Scientist: The target is a histidine kinase from Actinomycetota, possibly a single domain of it: MLAAGGLGAAVWTLGRRSPIPVEVDVRMDGRLPEPIEVGAYYVVAEALTNAVKHAEATSIVVDIEAADEEVRIRVEDDGVGGAEFARGSGLIGLRDRVESLGGRISLQSKRGAGTLLSVELPLSPDGAALAR

The starting minibinder is: SPLREAFELLLEDFIDFLKFMRERREENGGSGSEESERVFRVIALAFMRRLRRFAEELEEEENQ

This is the structural model for those sequences.
């Protein structure tokens, strides 16, 4: 029996569909707010798509961690690198979506050194420690 | 081709996205908040725009 899962189960499914081997590590307790789960799903889906289109990679690692006030998503491949926020890459659209959720995105992708895409999405303002 | 493979992957991921959202909504009694619905629509549109761009790129590739 398949249990309906949170973001972790969904991301494992995305990884299994990839023609390039993907390792998935998801570290979080419980469920994320739905808008953040939706955004995180899109981040991973788009990152895998970009790796398949561009990377010539032999492996991809997806790492998701919920910590303190944010979800951190890292997608890394061992491909050719050289990715950038450029027209037609899908990465501009991805940045737009991440920023619309209040998040941040960065890209480390020197040619010959693979690509690391890093995204942080906020979980919510929680500095007041509200008890409700 | 890598372009076609990426297109097919994204298409399958969109299908799985819709299933993921349906299952999430069933867990919550069939509906989400207004904010969740808005974000769902924004992300669904992002998938669709990206898929359209892939289709355009595939057409351009065939015309060269």

Colleague: All structures and outcomes here are computed, and none has experimental support.

Scientist: What does F17Y/F54L in the binder do to complex formation?

Colleague: It is predicted to favour it strongly, and this design becomes the parent. Y17 keeps the packing on target V38 and Y41 but loses a hydrogen bond involving the backbone. L54 still touches target K53 but leaves T49. These contacts don't explain such a large gain, and neither mutation can be credited alone.

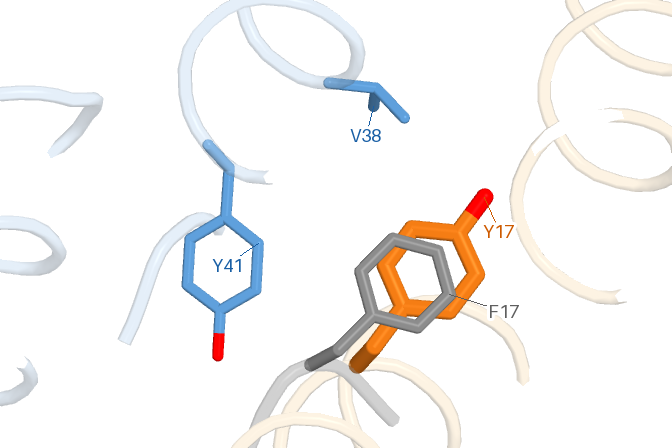
F17Y beside target V38 and Y41, with the old side chain gray, the new one orange and the target's residues blue. Dashes in these pictures mark polar contacts in a single prediction; the discussion ignores those that don't recur across predictions.

Scientist: Does L3I/L10V give the target a stronger partner?

Colleague: No, a far weaker one is predicted, with no reliable placement of the binder. In the parent, L3 rests on target K53 and L10 grazes target A45, E46 and T49. Both replacements branch close to the backbone, which may suit the first helix less well than leucine.

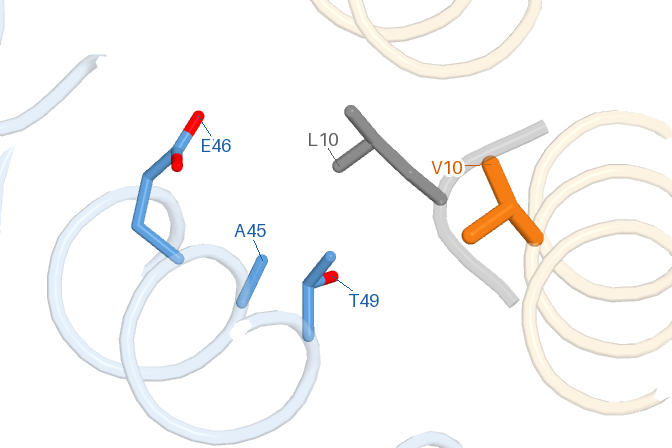
L10V with target A45, E46 and T49.

Scientist: Does binding go down with L9F/Y17F/F20M?

Colleague: No, predicted binding goes up, so all three mutations pass into the new parent. L9 packed on target R17 and L48, and F9 adds L14, S18 and T49. The ring plausibly fills that site better, though its effect isn't isolated. Binder position 17 returns to phenylalanine, still against target V38 and Y41, while M20 keeps target L2 but gives up A3 and V38.

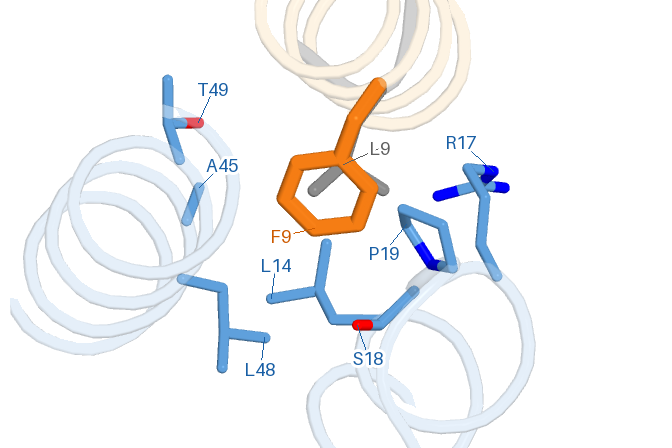
L9F among target L14, R17, S18, L48 and T49.

Scientist: Would E12L/A44P hurt binding?

Colleague: Yes, binding is predicted to suffer. Leucine at binder position 12 packs on target R17 as glutamate did, though without the complementary charge. Position 44 has no lasting target contact either way, but proline lacks a backbone NH and may disrupt the second helix.

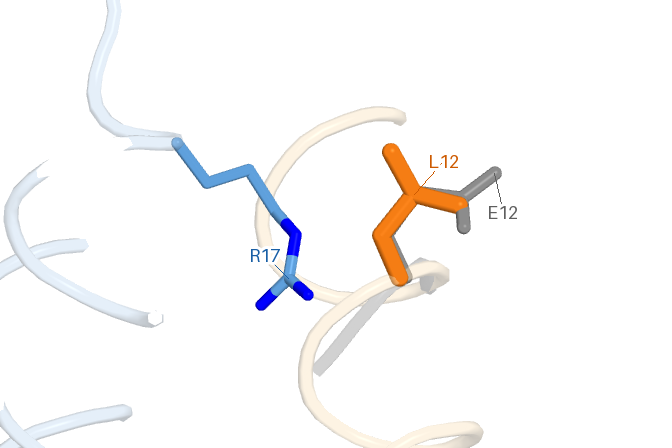
E12L next to target R17.

Scientist: How does I15E/E35Y affect complex formation?

Colleague: It is predicted to leave it about the same, so the parent stays. Binder position 15 has no settled contact with either side chain. E35 only brushed target L130 and A131, whereas Y35 packs on target P35 and A128, apparently to little benefit.

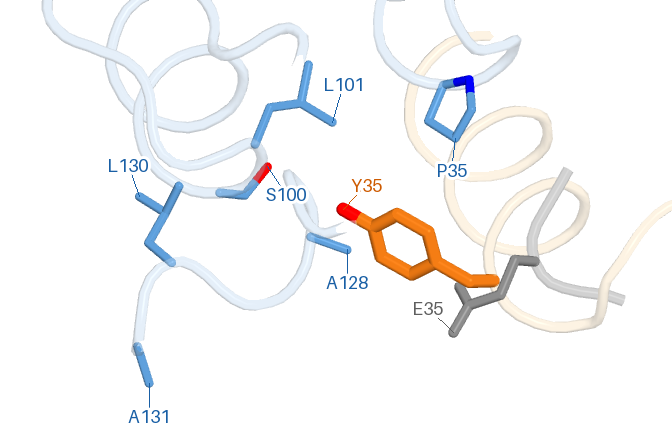
E35Y near target P35, A128, L130 and A131.

Scientist: Is D16N/I43D a stronger partner than the parent?

Colleague: No, it is predicted to be much weaker. Neutral N16 loses the salt bridge D16 made with target R17. D43 gains one with target R97 but gives up isoleucine's packing on target Y42. A charge beside the greasy target V38 may cost more than the new pairing returns, though either mutation could be responsible.

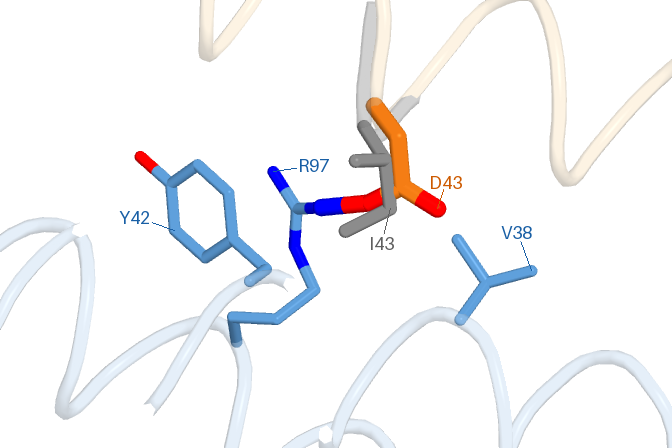
I43D with target V38, Y42 and R97.

Scientist: Does binding drop after E5W/L10S?

Colleague: Yes, the predicted drop is large. E5 packed on target P19, while the bulkier W5 only skims P19 and V52. L10 lay against target T49, which S10 hardly reaches. Serine offers less nonpolar surface and is a poorer helix former, and both could matter.

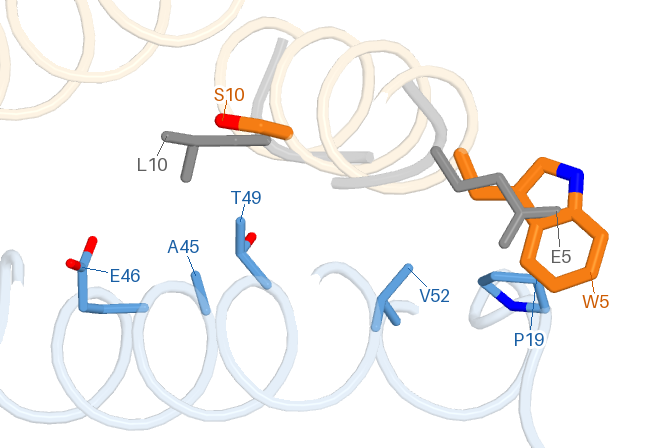
E5W and L10S near target P19, T49 and V52.

Scientist: Is there any harm in E27Y/F40K/E57N?

Colleague: Yes, predicted binding suffers badly. Y27 loses glutamate's faint contact with target A3 and A4. K40 stays on target V38 and turns phenylalanine's packing on target E34 into a salt bridge. N57 gives up the salt bridge to target K53, a plausible cost that can't be separated from the others.

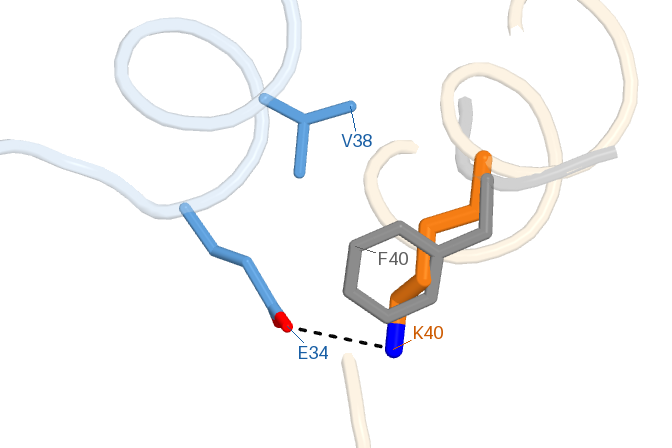
F40K beside target E34 and V38.

Scientist: What happens to complex formation with F40N/R49D?

Colleague: The prediction is essentially unchanged. N40 barely reaches target E34 and V38, where F40 packed. Binder R49 sat near the like-charged target R97, while D49 makes no stable contact. Either both positions matter little, or relieved repulsion offsets lost packing.

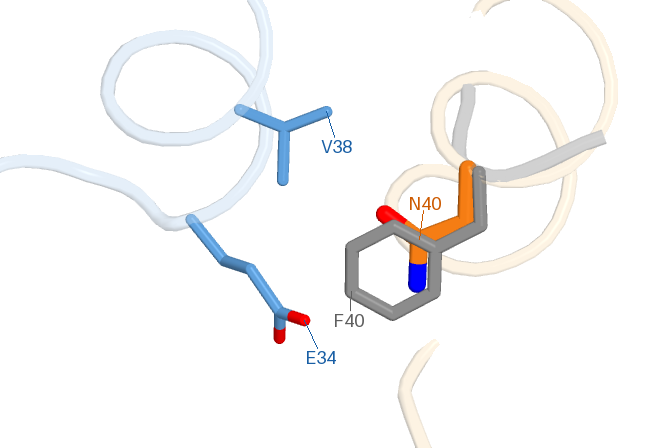
F40N beside target E34 and V38.

Scientist: Does A6V/F17P make a stronger partner?

Colleague: No, a far weaker one in the prediction, and the binder can't be docked with confidence. Its small A6 fitted against target V52 and K53, where valine may crowd. Proline removes the F17 ring from target V38 and Y41 and probably distorts the first helix too.

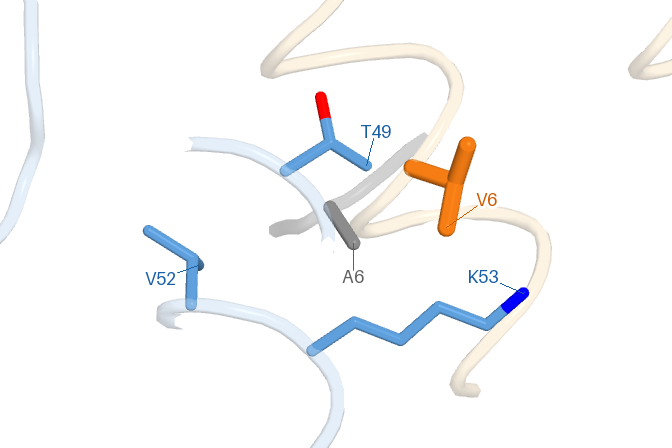
A6V with target T49, V52 and K53.

Scientist: Does F40I/I43M lower binding?

Colleague: No, predicted binding stays level. I40 keeps target V38 but lets go of E34. M43 retains isoleucine's packing on target V38 and Y42 and extends to R97 and L101. Both positions seem tolerant of these hydrophobic swaps, but the parent stays.

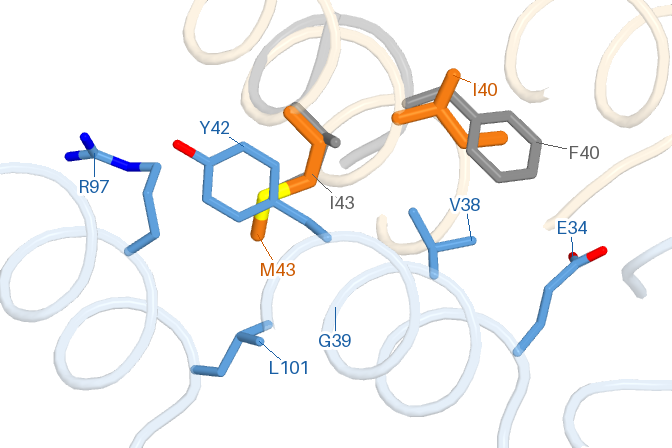
F40I and I43M among target E34, V38, Y42, R97 and L101.

Scientist: Does F9W/E35K hurt?

Colleague: Yes, a large loss is predicted. Compared with F9, W9 reaches target P19 and A45 but leaves R17, and binder E5 comes off P19. K35 trades a glancing contact with target L130 and A131 for a hydrogen bond to the backbone of P125. Tryptophan may be too big for its site, although the charge reversal could contribute.

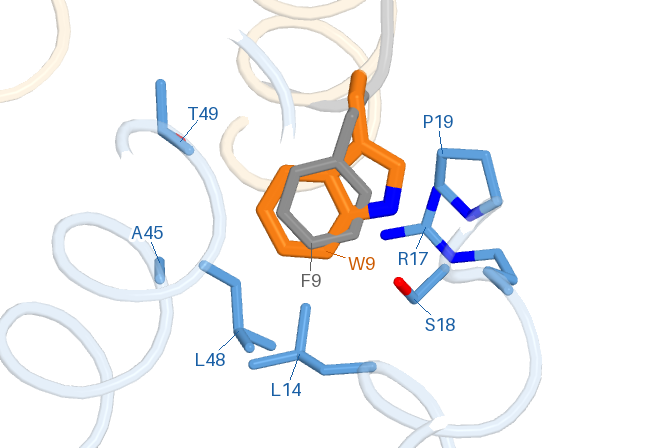
F9W among target L14, R17, S18, P19, A45, L48 and T49.

Scientist: What is the outlook for complex formation with F9M/R24K/R50Y?

Colleague: It is predicted to be strongly disfavoured, with no trustworthy bound arrangement. Methionine replaces the well-surrounded F9 ring, and lysine shortens R24, which paired with target E34 and E37. Tyrosine cannot reproduce the salt bridge from R50 to target E46, and may also lose its hydrogen bond to target N50. Any of these could matter.

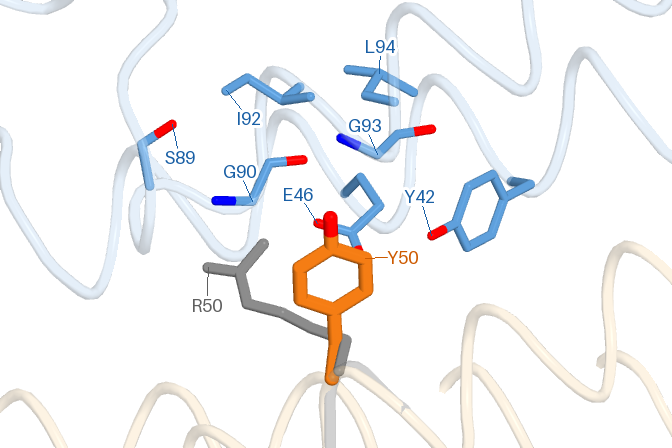
R50Y laid onto the parent's pose, near target Y42, E46, S89 and G90.

Scientist: Does the target get a stronger partner from D13A/I43T?

Colleague: Yes, a stronger one is predicted, and it becomes the parent. A13 keeps the backbone hydrogen bond with target Y41 but loses aspartate's packing on L14 and A45 and its salt bridge to R17. Binder E12 now pairs with that arginine, and binder F9 reaches target A45. T43 packs on target V38 and Y42 as isoleucine did. Alanine may help by favouring the helix and removing a charge from nonpolar surroundings, but the credit can't be divided.

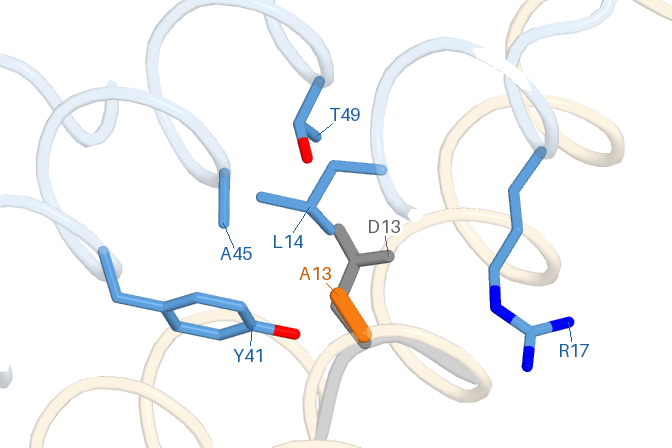
D13A among target L14, R17, Y41 and A45.

Scientist: Does binding fall with E35Y/S36D?

Colleague: No, it is predicted to hold level. Y35 packs on target P35, as E35 does in this parent. D36 keeps serine's contact with target E34 and adds P35, but puts like charges together. This end of the second helix seems forgiving.

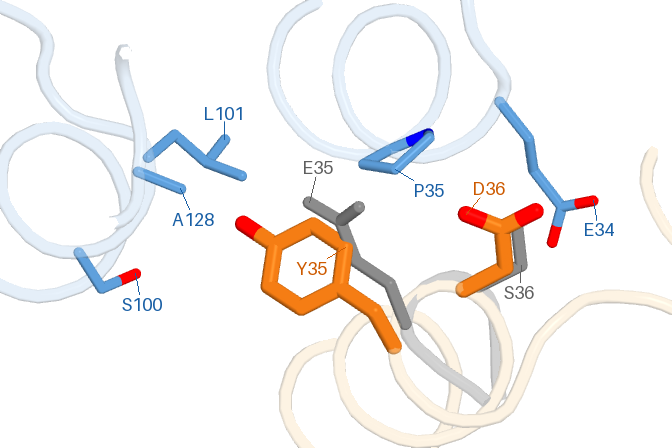
E35Y and S36D near target E34 and P35.

Scientist: Would E12G/S36D do any damage?

Colleague: No, it is predicted to be about neutral. D36 again sits by the like-charged target E34. G12 loses the salt bridge and most of the packing on target R17, so that pairing looks dispensable while binder D16 remains. It also makes proline the likelier culprit in E12L/A44P.

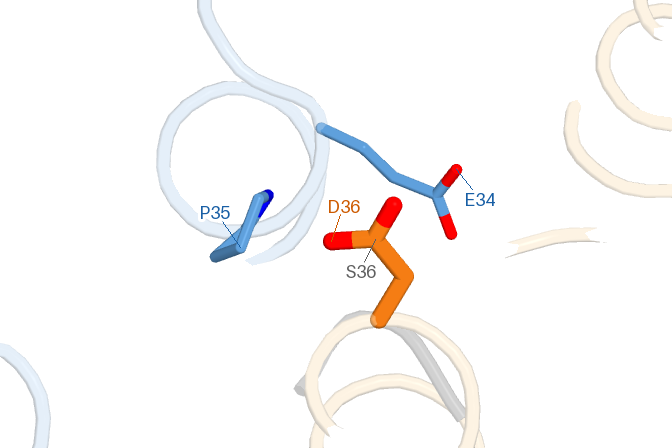
S36D near target E34 and P35.

Scientist: And complex formation with R24Y/E35Y?

Colleague: Little change is predicted, so the parent is kept. R24 paired with target E37 but lay near the like-charged target R31. Y24 sheds both interactions and instead packs on and hydrogen-bonds to target E34, perhaps an even trade. Y35 keeps target P35 and adds L130.

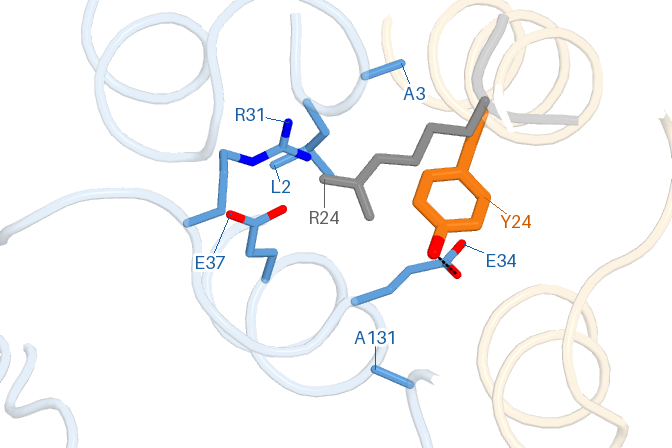
R24Y near target R31, E34 and E37.

Scientist: Is L3E/A6W a stronger partner?

Colleague: No, the predicted partner is far weaker. L3 packed on target K53, but E3 makes no lasting contact despite its opposite charge. W6 touches target V52 and K53 as alanine did, yet binder P2 comes off K53 and binder F9 off target A45. The bulk may be nudging the first helix out of place.

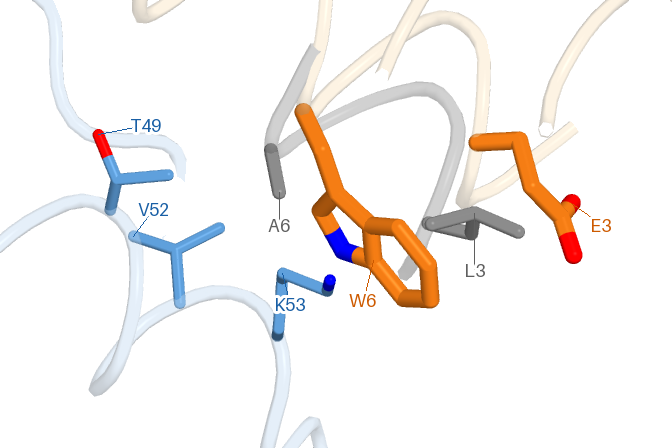
L3E and A6W near target T49, V52 and K53.

Scientist: Which design is best overall?

Colleague: The one carrying L9F/D13A/F20M/I43T/F54L. It has a confidently modelled interface and is predicted to bind far better than the start: SPLREAFEFLLEAFIDFLKMMRERREENGGSGSEESERVFRVTALAFMRRLRRLAEELEEEENQ

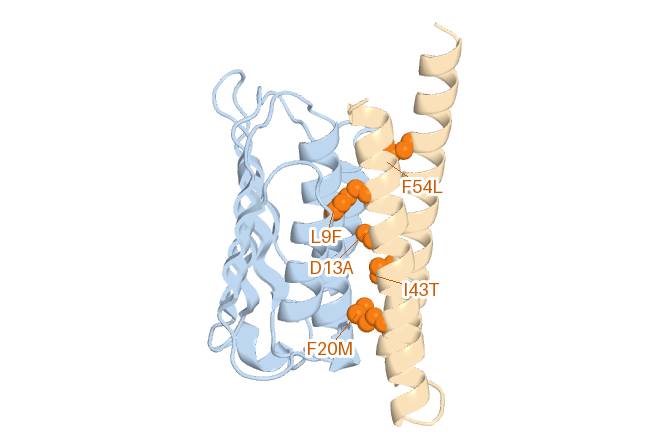
The final complex, with the target pale blue, the binder pale orange and the side chains that differ from the start as orange spheres.

Scientist: So what does this target want from a binder?

Colleague: The predictions favour two intact helices with well-fitted nonpolar side chains, though the mutations came in groups and single-position preferences are inferences. On the binder's first helix, that means phenylalanine at 9 among target L14, R17, L48 and T49, and an aromatic ring at 17 against target V38 and Y41. It also means leucines at 3 and 10 for target K53 and T49, and small alanines at 6 and 13. On the second, binder F47 covers target Y41, Y42 and A45, while position 43 suits an uncharged threonine, isoleucine or methionine.

Around that core, the best design pairs binder D16, R50 and E57 with target R17, E46 and K53 respectively, and every design that replaces one of them fares far worse. Binder positions 12, 24, 35, 36 and 40 each tolerate some change. The predictions argue against proline in either helix, larger residues at 6, tryptophan at 9, smaller residues at 10, and trading packing for charge at 3 or 43.